# Side-chain edits in a minibinder against an HxlR-type protein

The target is an HTH hxlR-type domain-containing protein from Alphaproteobacteria.

Target sequence: MTSPRPDEKLLHCPALVATRVIAGKWKTRVLWLLRERPHHFGELKGRLPGVSAKVLAEQLQQLERDGLIQGQAELRGGVSFVLYDYTRYGRTLIPALDALGTWGLEHAAWETGR

Starting binder sequence: SPEDFEERERRMLEAAKEIARKGPTAEAKVEALAELKRYYLERGTPDDVVLGVIYNALEEVIEDPDLIERVFSQLMLQ

Folding the sequences together gives this model.
């Protein structure tokens, strides 16, 4: 444990702790795309219509600062590319993200069926 | 002032575009962009702002997406 007490960090609601980490228009979408495979910056930008390069760089840095993702050098055809992927710790978030995605699909179907 | 911030970003964008146009090789572009990046970081421009401006410059000047990513990735590895 760090200096802050765990119960104070939990803010009375563990679900709120989790959602604060992924909250925002772009963070959840970045994390969702990275479930599939690592991406370089241009791939992420192309798959997130409407995001500017400045905002995407900011969001990626925030996710890195939170320890969820990292950019790593990977060789392709003799050239190094920076690919973003989950950290080992960040992968522990994936089952929760999958559960949220499943619920989201079911909820969307419920709304459409009424 | 807010106007000084916007003018700094504009100057950075134009310098980055010039480097992207004139650099004769991917490696020359990376070397000059790394110097530009260092210049602005040392003067207090946040890293995400610098990277965003440079990516925009590459995207505006270079048509080949593979070249954009090669230059941008190598810049980040500097």
């Amino acid at each position: 444990m760090t200096s802050p007490r765990p119960d104070e960090k939990l803010l009375h609601c563990p679900a709120l702790v989790a959602t604060r980490v992924i909250a925002g228009k772009w963070k959840t979408r970045v994390l969702w795309l990275l479930r599939e495979r690592p991406h370089h910056f241009g791939e992420l930008k192309g798959r997130l219509p409407g995001v500017s390069a400045k905002v995407l760089a900011e969001q990626l840095q925030q996710l890195e600062r939170d320890g969820l993702i990292q950019g790593q050098a990977e060789l392709r055809g003799g050239v190094s590319f920076v690919l973003y992927d989950y950290t080992r710790y960040g992968r522990t978030l994936i089952p929760a993200l999958d559960a949220l995605g499943t619920w989201g699909l079911e909820h969307a179907a419920w709304e459409t069926g009424r | 002032s807010p106007e000084d911030f916007e003018e700094r970003e504009r100057r950075m964008l134009e310098a980055a575009k010039e480097i992207a146009r004139k650099g004769p090789t991917a490696e020359a572009k990376v070397e000059a962009l790394a110097e530009l990046k260092r210049y602005y970081l040392e003067r207090g421009t946040p890293d995400d702002v610098v990277l965003g401006v440079i990516y925009n410059a590459l995207e505006e000047v270079i048509e080949d997406p593979d070249l954009i990513e090669r230059v941008f990735s190598q810049l980040m590895l500097q």

All structures and binding outcomes here are computed predictions, not measurements.

Round 1. D47E lengthens a binder aspartate that hydrogen-bonds to target Q61. The edit does essentially nothing to predicted binding, so the starting design remains the reference, the best design so far. E47 only grazes Q61, which suggests that the hydrogen bond contributes little.

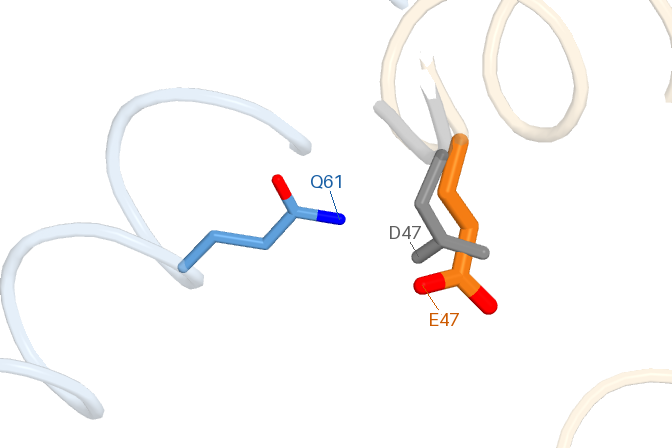
D47E beside target Q61, with the old side chain gray, the new one orange and the target residue blue. These views use one predicted model apiece and draw its polar contacts as dashes; the discussion ignores those that don't recur across predictions.

Round 2. D48S/E69D changes two binder acids. D48, in helix 3, rests against target A57 and the like-charged E58. E69, in helix 4, lies against target H40 and F81 and hydrogen-bonds to H40 and the G42 backbone. Predicted affinity trails far behind that of the reference. The variant has no reliable docked structure, and this round cannot apportion the loss between the edits.

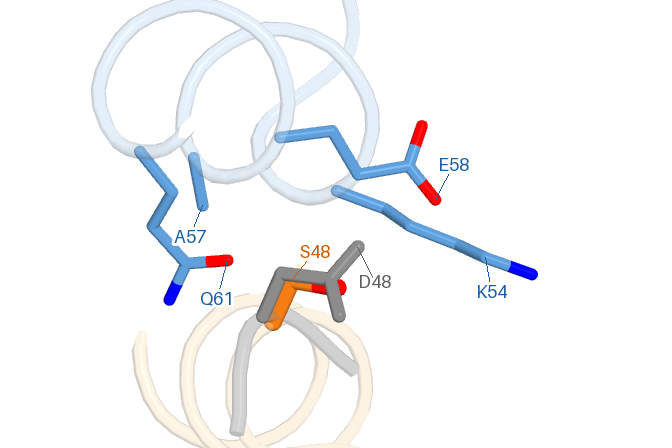
D48S with target K54, A57, E58 and Q61.

Round 3. E69R reverses the charge of the glutamate bonded to target H40 and G42. The binder bearing it is predicted to underperform the reference by a wide margin. No convincing binding mode emerges, plausibly because arginine cannot accept hydrogen bonds as a carboxylate does.

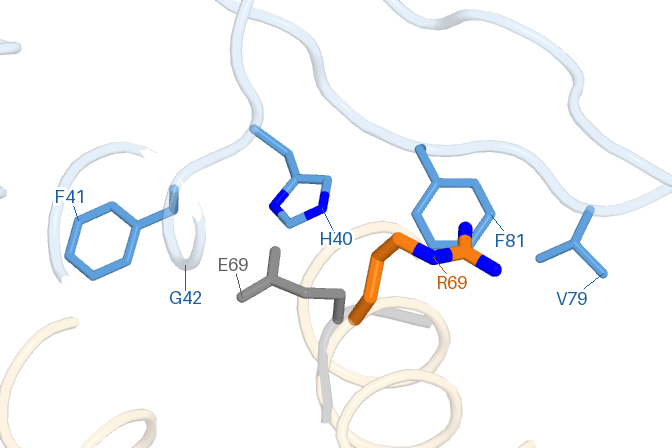
E69R overlaid on the earlier pose, with target H40, F41, G42, V79 and F81.

Round 4. V49P/E69Y replaces a helix 3 valine touching target K54, along with the glutamate held by target H40 and G42. When the pair enters the reference, modelled binding weakens sharply. The binder's placement becomes uncertain. Proline removes a backbone NH and tyrosine trades charge for bulk, so either could be responsible.

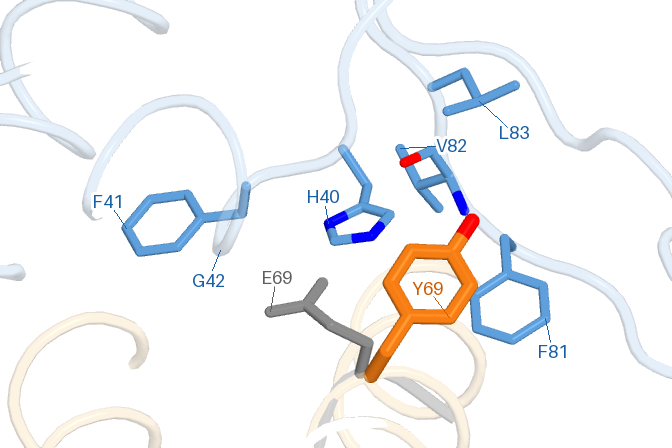
E69Y overlaid on the earlier pose, with target H40, F41, G42, F81, V82 and L83.

Round 5. N56F/R70F puts aromatic rings in place of binder N56, which grazes target A53, and binder R70, which lies across target V79 and F81. The variant greatly reduces predicted binding relative to the reference. There is no dependable complex to inspect, and the effects of the two rings cannot be separated.

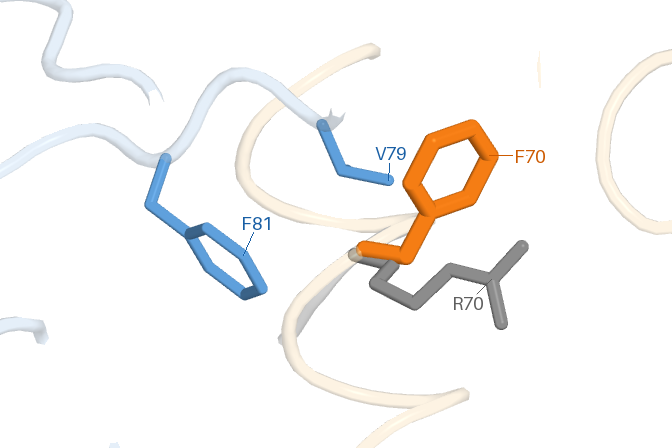
R70F overlaid on the earlier pose, with target V79 and F81.

Round 6. N56Y changes only the helix 3 asparagine near target A53. Computed affinity falls far below that of the reference. The binder no longer docks convincingly. Although N56 makes little contact, its site may lack room for a ring, which would also fit round 5.

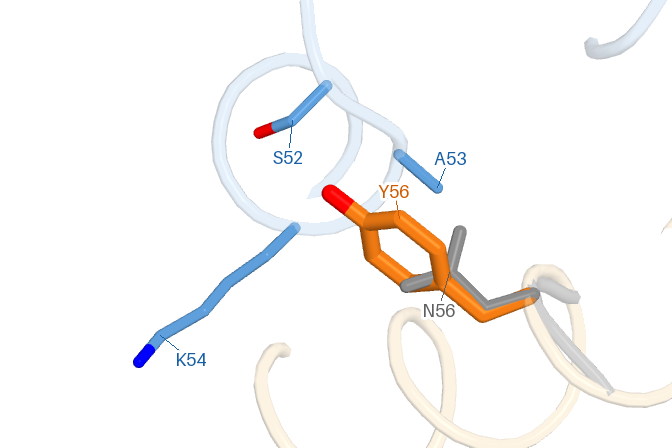
N56Y overlaid on the earlier pose, with target S52, A53 and K54.

Round 7. R70E reverses the charge of the helix 4 arginine lying on target V79 and F81. This binder is predicted to perform like the reference, and the edit is not kept. E70 retains only the V79 contact, so neither the positive charge nor this contact with F81 seems essential.

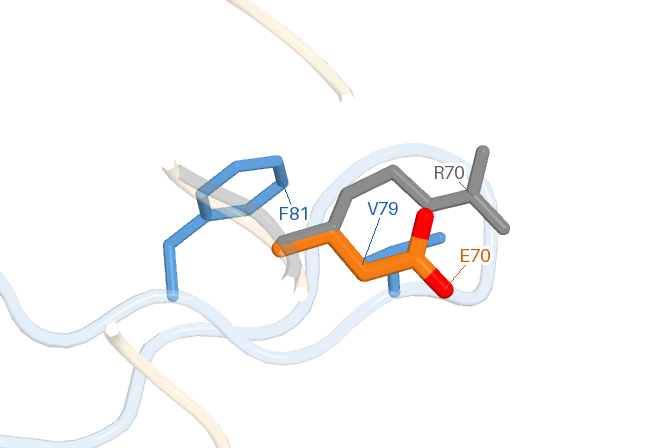
R70E with target V79 and F81.

Round 8. E69D, now alone, shortens the acid bonded to target H40 and G42 by one methylene. Introduced into the reference, it severely weakens predicted binding. No trustworthy complex results, and the likely lesson is that reach matters as well as charge. This edit suffices to explain round 2, leaving the effect of D48S unknown.

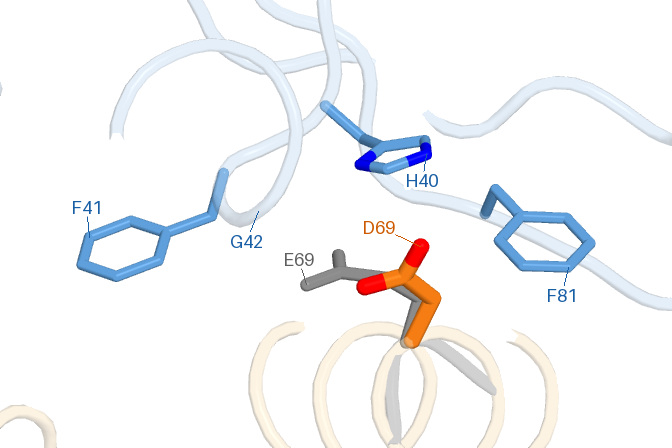
E69D overlaid on the earlier pose, with target H40, F41, G42 and F81.

Round 9. E59D/E69T shortens the helix 3 glutamate that forms a salt bridge with target K45, and replaces the one bonded to target H40 and G42. The pair cuts predicted binding steeply relative to the reference. Its contacts cannot be assigned. A short, neutral threonine at position 69 is the natural suspect, though E59D may also contribute.

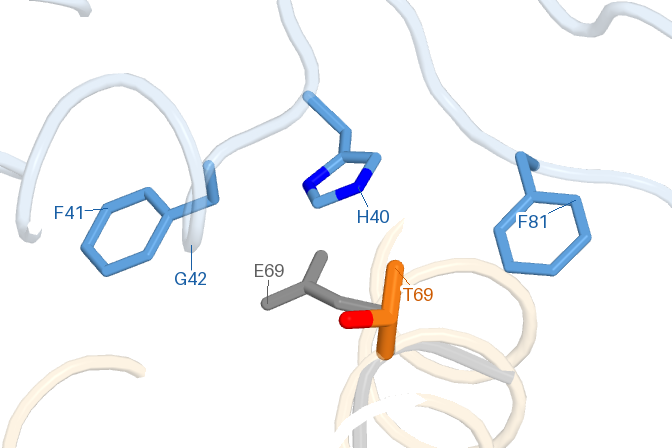
E69T overlaid on the earlier pose, with target H40, F41, G42 and F81.

Round 10. N56D turns the amide that grazes target A53 into an acid of similar size. Predicted affinity far exceeds that of the reference, and this variant becomes the new reference. D56 still only brushes A53, so direct contacts do not explain the gain. A compact negative group may suit a surface bearing target K45 and K54, where rings seem too bulky.

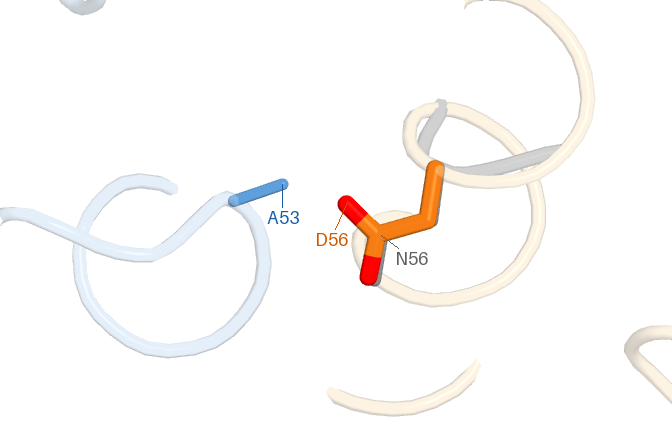
N56D beside target A53.

Round 11. F5K replaces a helix 1 phenylalanine that has no consistent contact with the target. The resulting binder is expected to match the reference, which stays unchanged. Binder K5 comes near the like-charged target K54 at no evident cost, perhaps because flexible lysines can move apart.

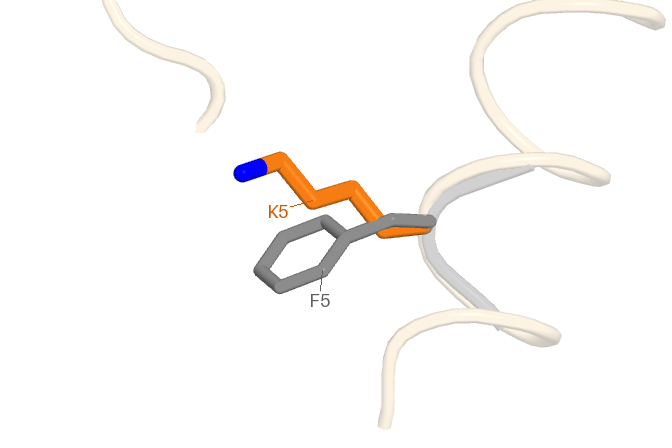
F5K, with no target residue near enough to be drawn.

Round 12. D47E returns, now alongside D56, again altering the aspartate bonded to target Q61. Adding it to the reference leaves modelled binding essentially unchanged, and it is set aside. E47 scarcely reaches Q61, further evidence that this hydrogen bond is dispensable.

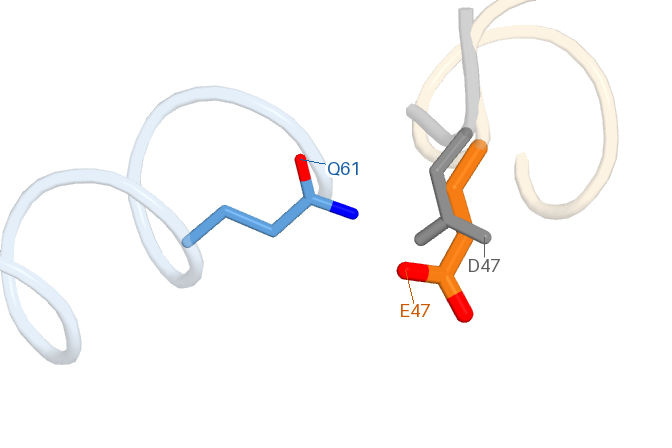
D47E beside target Q61.

Round 13. R70I/F72I changes two helix 4 residues: the arginine on target V79 and F81, and the phenylalanine on target F41. The variant reduces predicted binding relative to the reference. I70 keeps both partners, whereas I72 makes no lasting contact. Binder L51 now meets target A57 and binder M76 meets target F41, without making up the difference. Lost aromatic packing at position 72 is the likelier cause, since position 70 tolerates glutamate, but neither edit is tested alone.

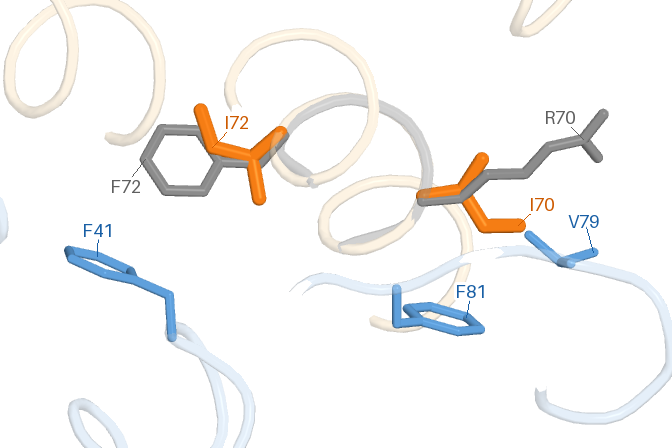
R70I/F72I with target F41, V79 and F81.

Round 14. F5K/D47E pairs edits at the phenylalanine with no regular target partner and the aspartate bonded to target Q61. Computed affinity roughly equals that of the reference, which stands. K5 has no steady contact this time and E47 merely skims Q61, consistent with each edit being neutral alone.

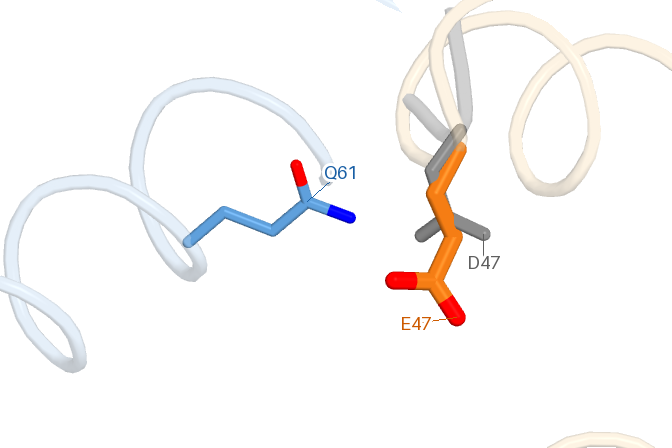
D47E with target Q61.

Round 15. D66E lengthens a helix 4 aspartate that just brushes target F81. The binder carrying it is predicted to perform about as well as the reference, and the edit is not retained. E66 is equally marginal against F81, so the extra reach apparently finds nothing useful.

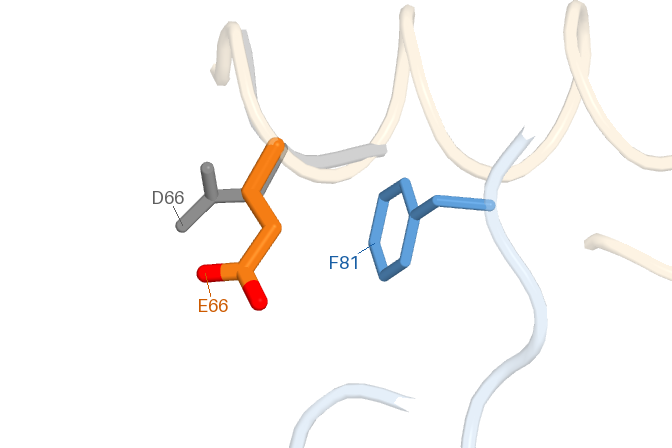
D66E beside target F81.

Round 16. Y55H shrinks the helix 3 ring that nestles against target F41, K45 and A53. When it is placed in the reference, predicted binding becomes much weaker. The binder cannot be positioned with confidence. Histidine, smaller and more polar, probably fails to cover the nonpolar surface that tyrosine spans.

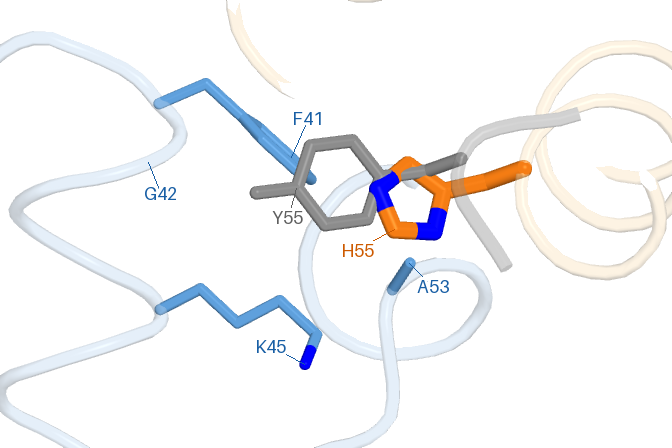
Y55H with target F41, G42, K45 and A53.

Round 17. D47E/D48P changes adjacent binder aspartates, one bonded to target Q61 and the other resting on target A57 and E58. The pair improves predicted binding and becomes the reference, with N56D retained. E47 hardly meets Q61, while P48 sits against A57, E58 and Q61. Because D47E alone is neutral on this background, the gain probably comes from D48P. Proline removes a negative charge beside target E58, offers a nonpolar ring, and is often well tolerated near the start of a helix.

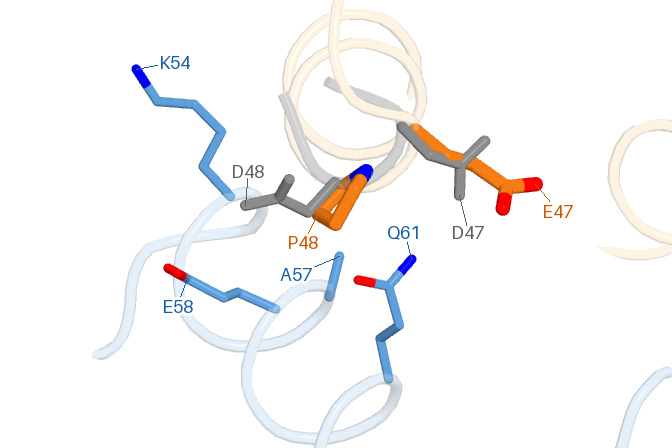
D47E/D48P with target K54, A57, E58 and Q61.

Round 18. S73E/Q74E puts two acids into helix 4. Binder S73 fits against target F81 and V82 and hydrogen-bonds to the V82 backbone, while binder Q74 bonds to the backbone of target S80. Predicted affinity drops far below that of the reference, which is kept. No credible bound arrangement remains. Glutamate may crowd the serine's site, and its charged side chain cannot donate hydrogen bonds, but the two edits are not separated.

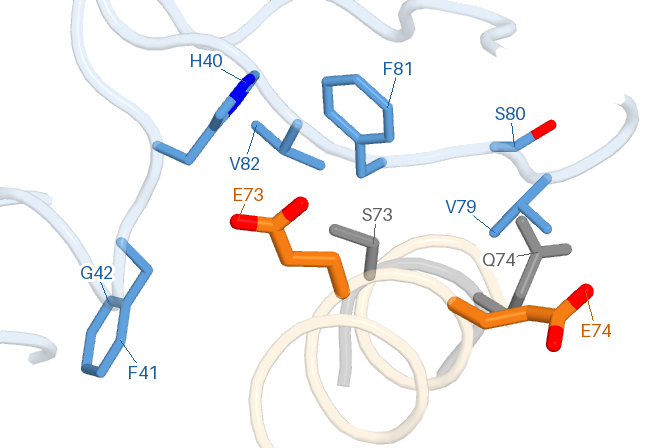
S73E/Q74E with target H40, F41, G42, V79, S80, F81 and V82.

The best design overall is the round 17 variant, D47E/D48P/N56D. It has a confidently modelled interface and is predicted to bind far better than the start.

Final binder sequence: SPEDFEERERRMLEAAKEIARKGPTAEAKVEALAELKRYYLERGTPEPVVLGVIYDALEEVIEDPDLIERVFSQLMLQ

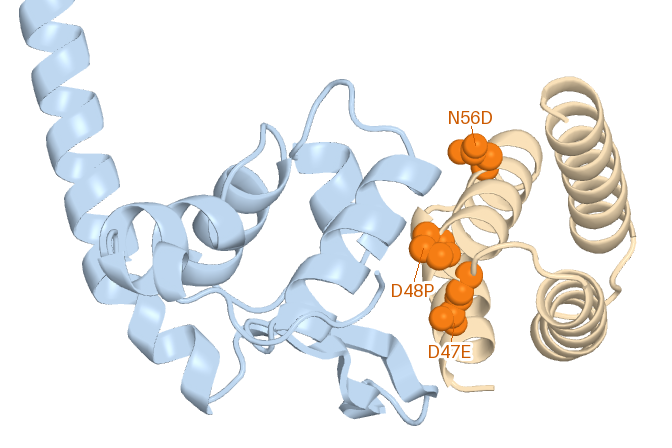
The final complex, with the target pale blue, the binder pale orange and the side chains that differ from the start as orange spheres.

On binder helix 3, the predictions favor a small acid at 56, proline at 48 against target A57, E58 and Q61, and tyrosine at 55 across target F41, G42, K45 and A53. On helix 4, they favor glutamate at 69, which in the final model reaches the backbone of target F41 and G42. Paired edits suggest, less firmly, keeping binder F72 against target F41, and binder S73 and Q74 along the target strand from S80 to V82.

The final interface also includes salt bridges from binder E9 and E59 to target K54 and K45, respectively, and packing by binder V49, M76 and L77, none tested individually. Binder positions 5, 47, 66 and 70 tolerate the single edits tried. The predictions argue against a bulky ring at 56, histidine at 55, a shorter or positive side chain at 69, and probably an acid at 48 beside target E58.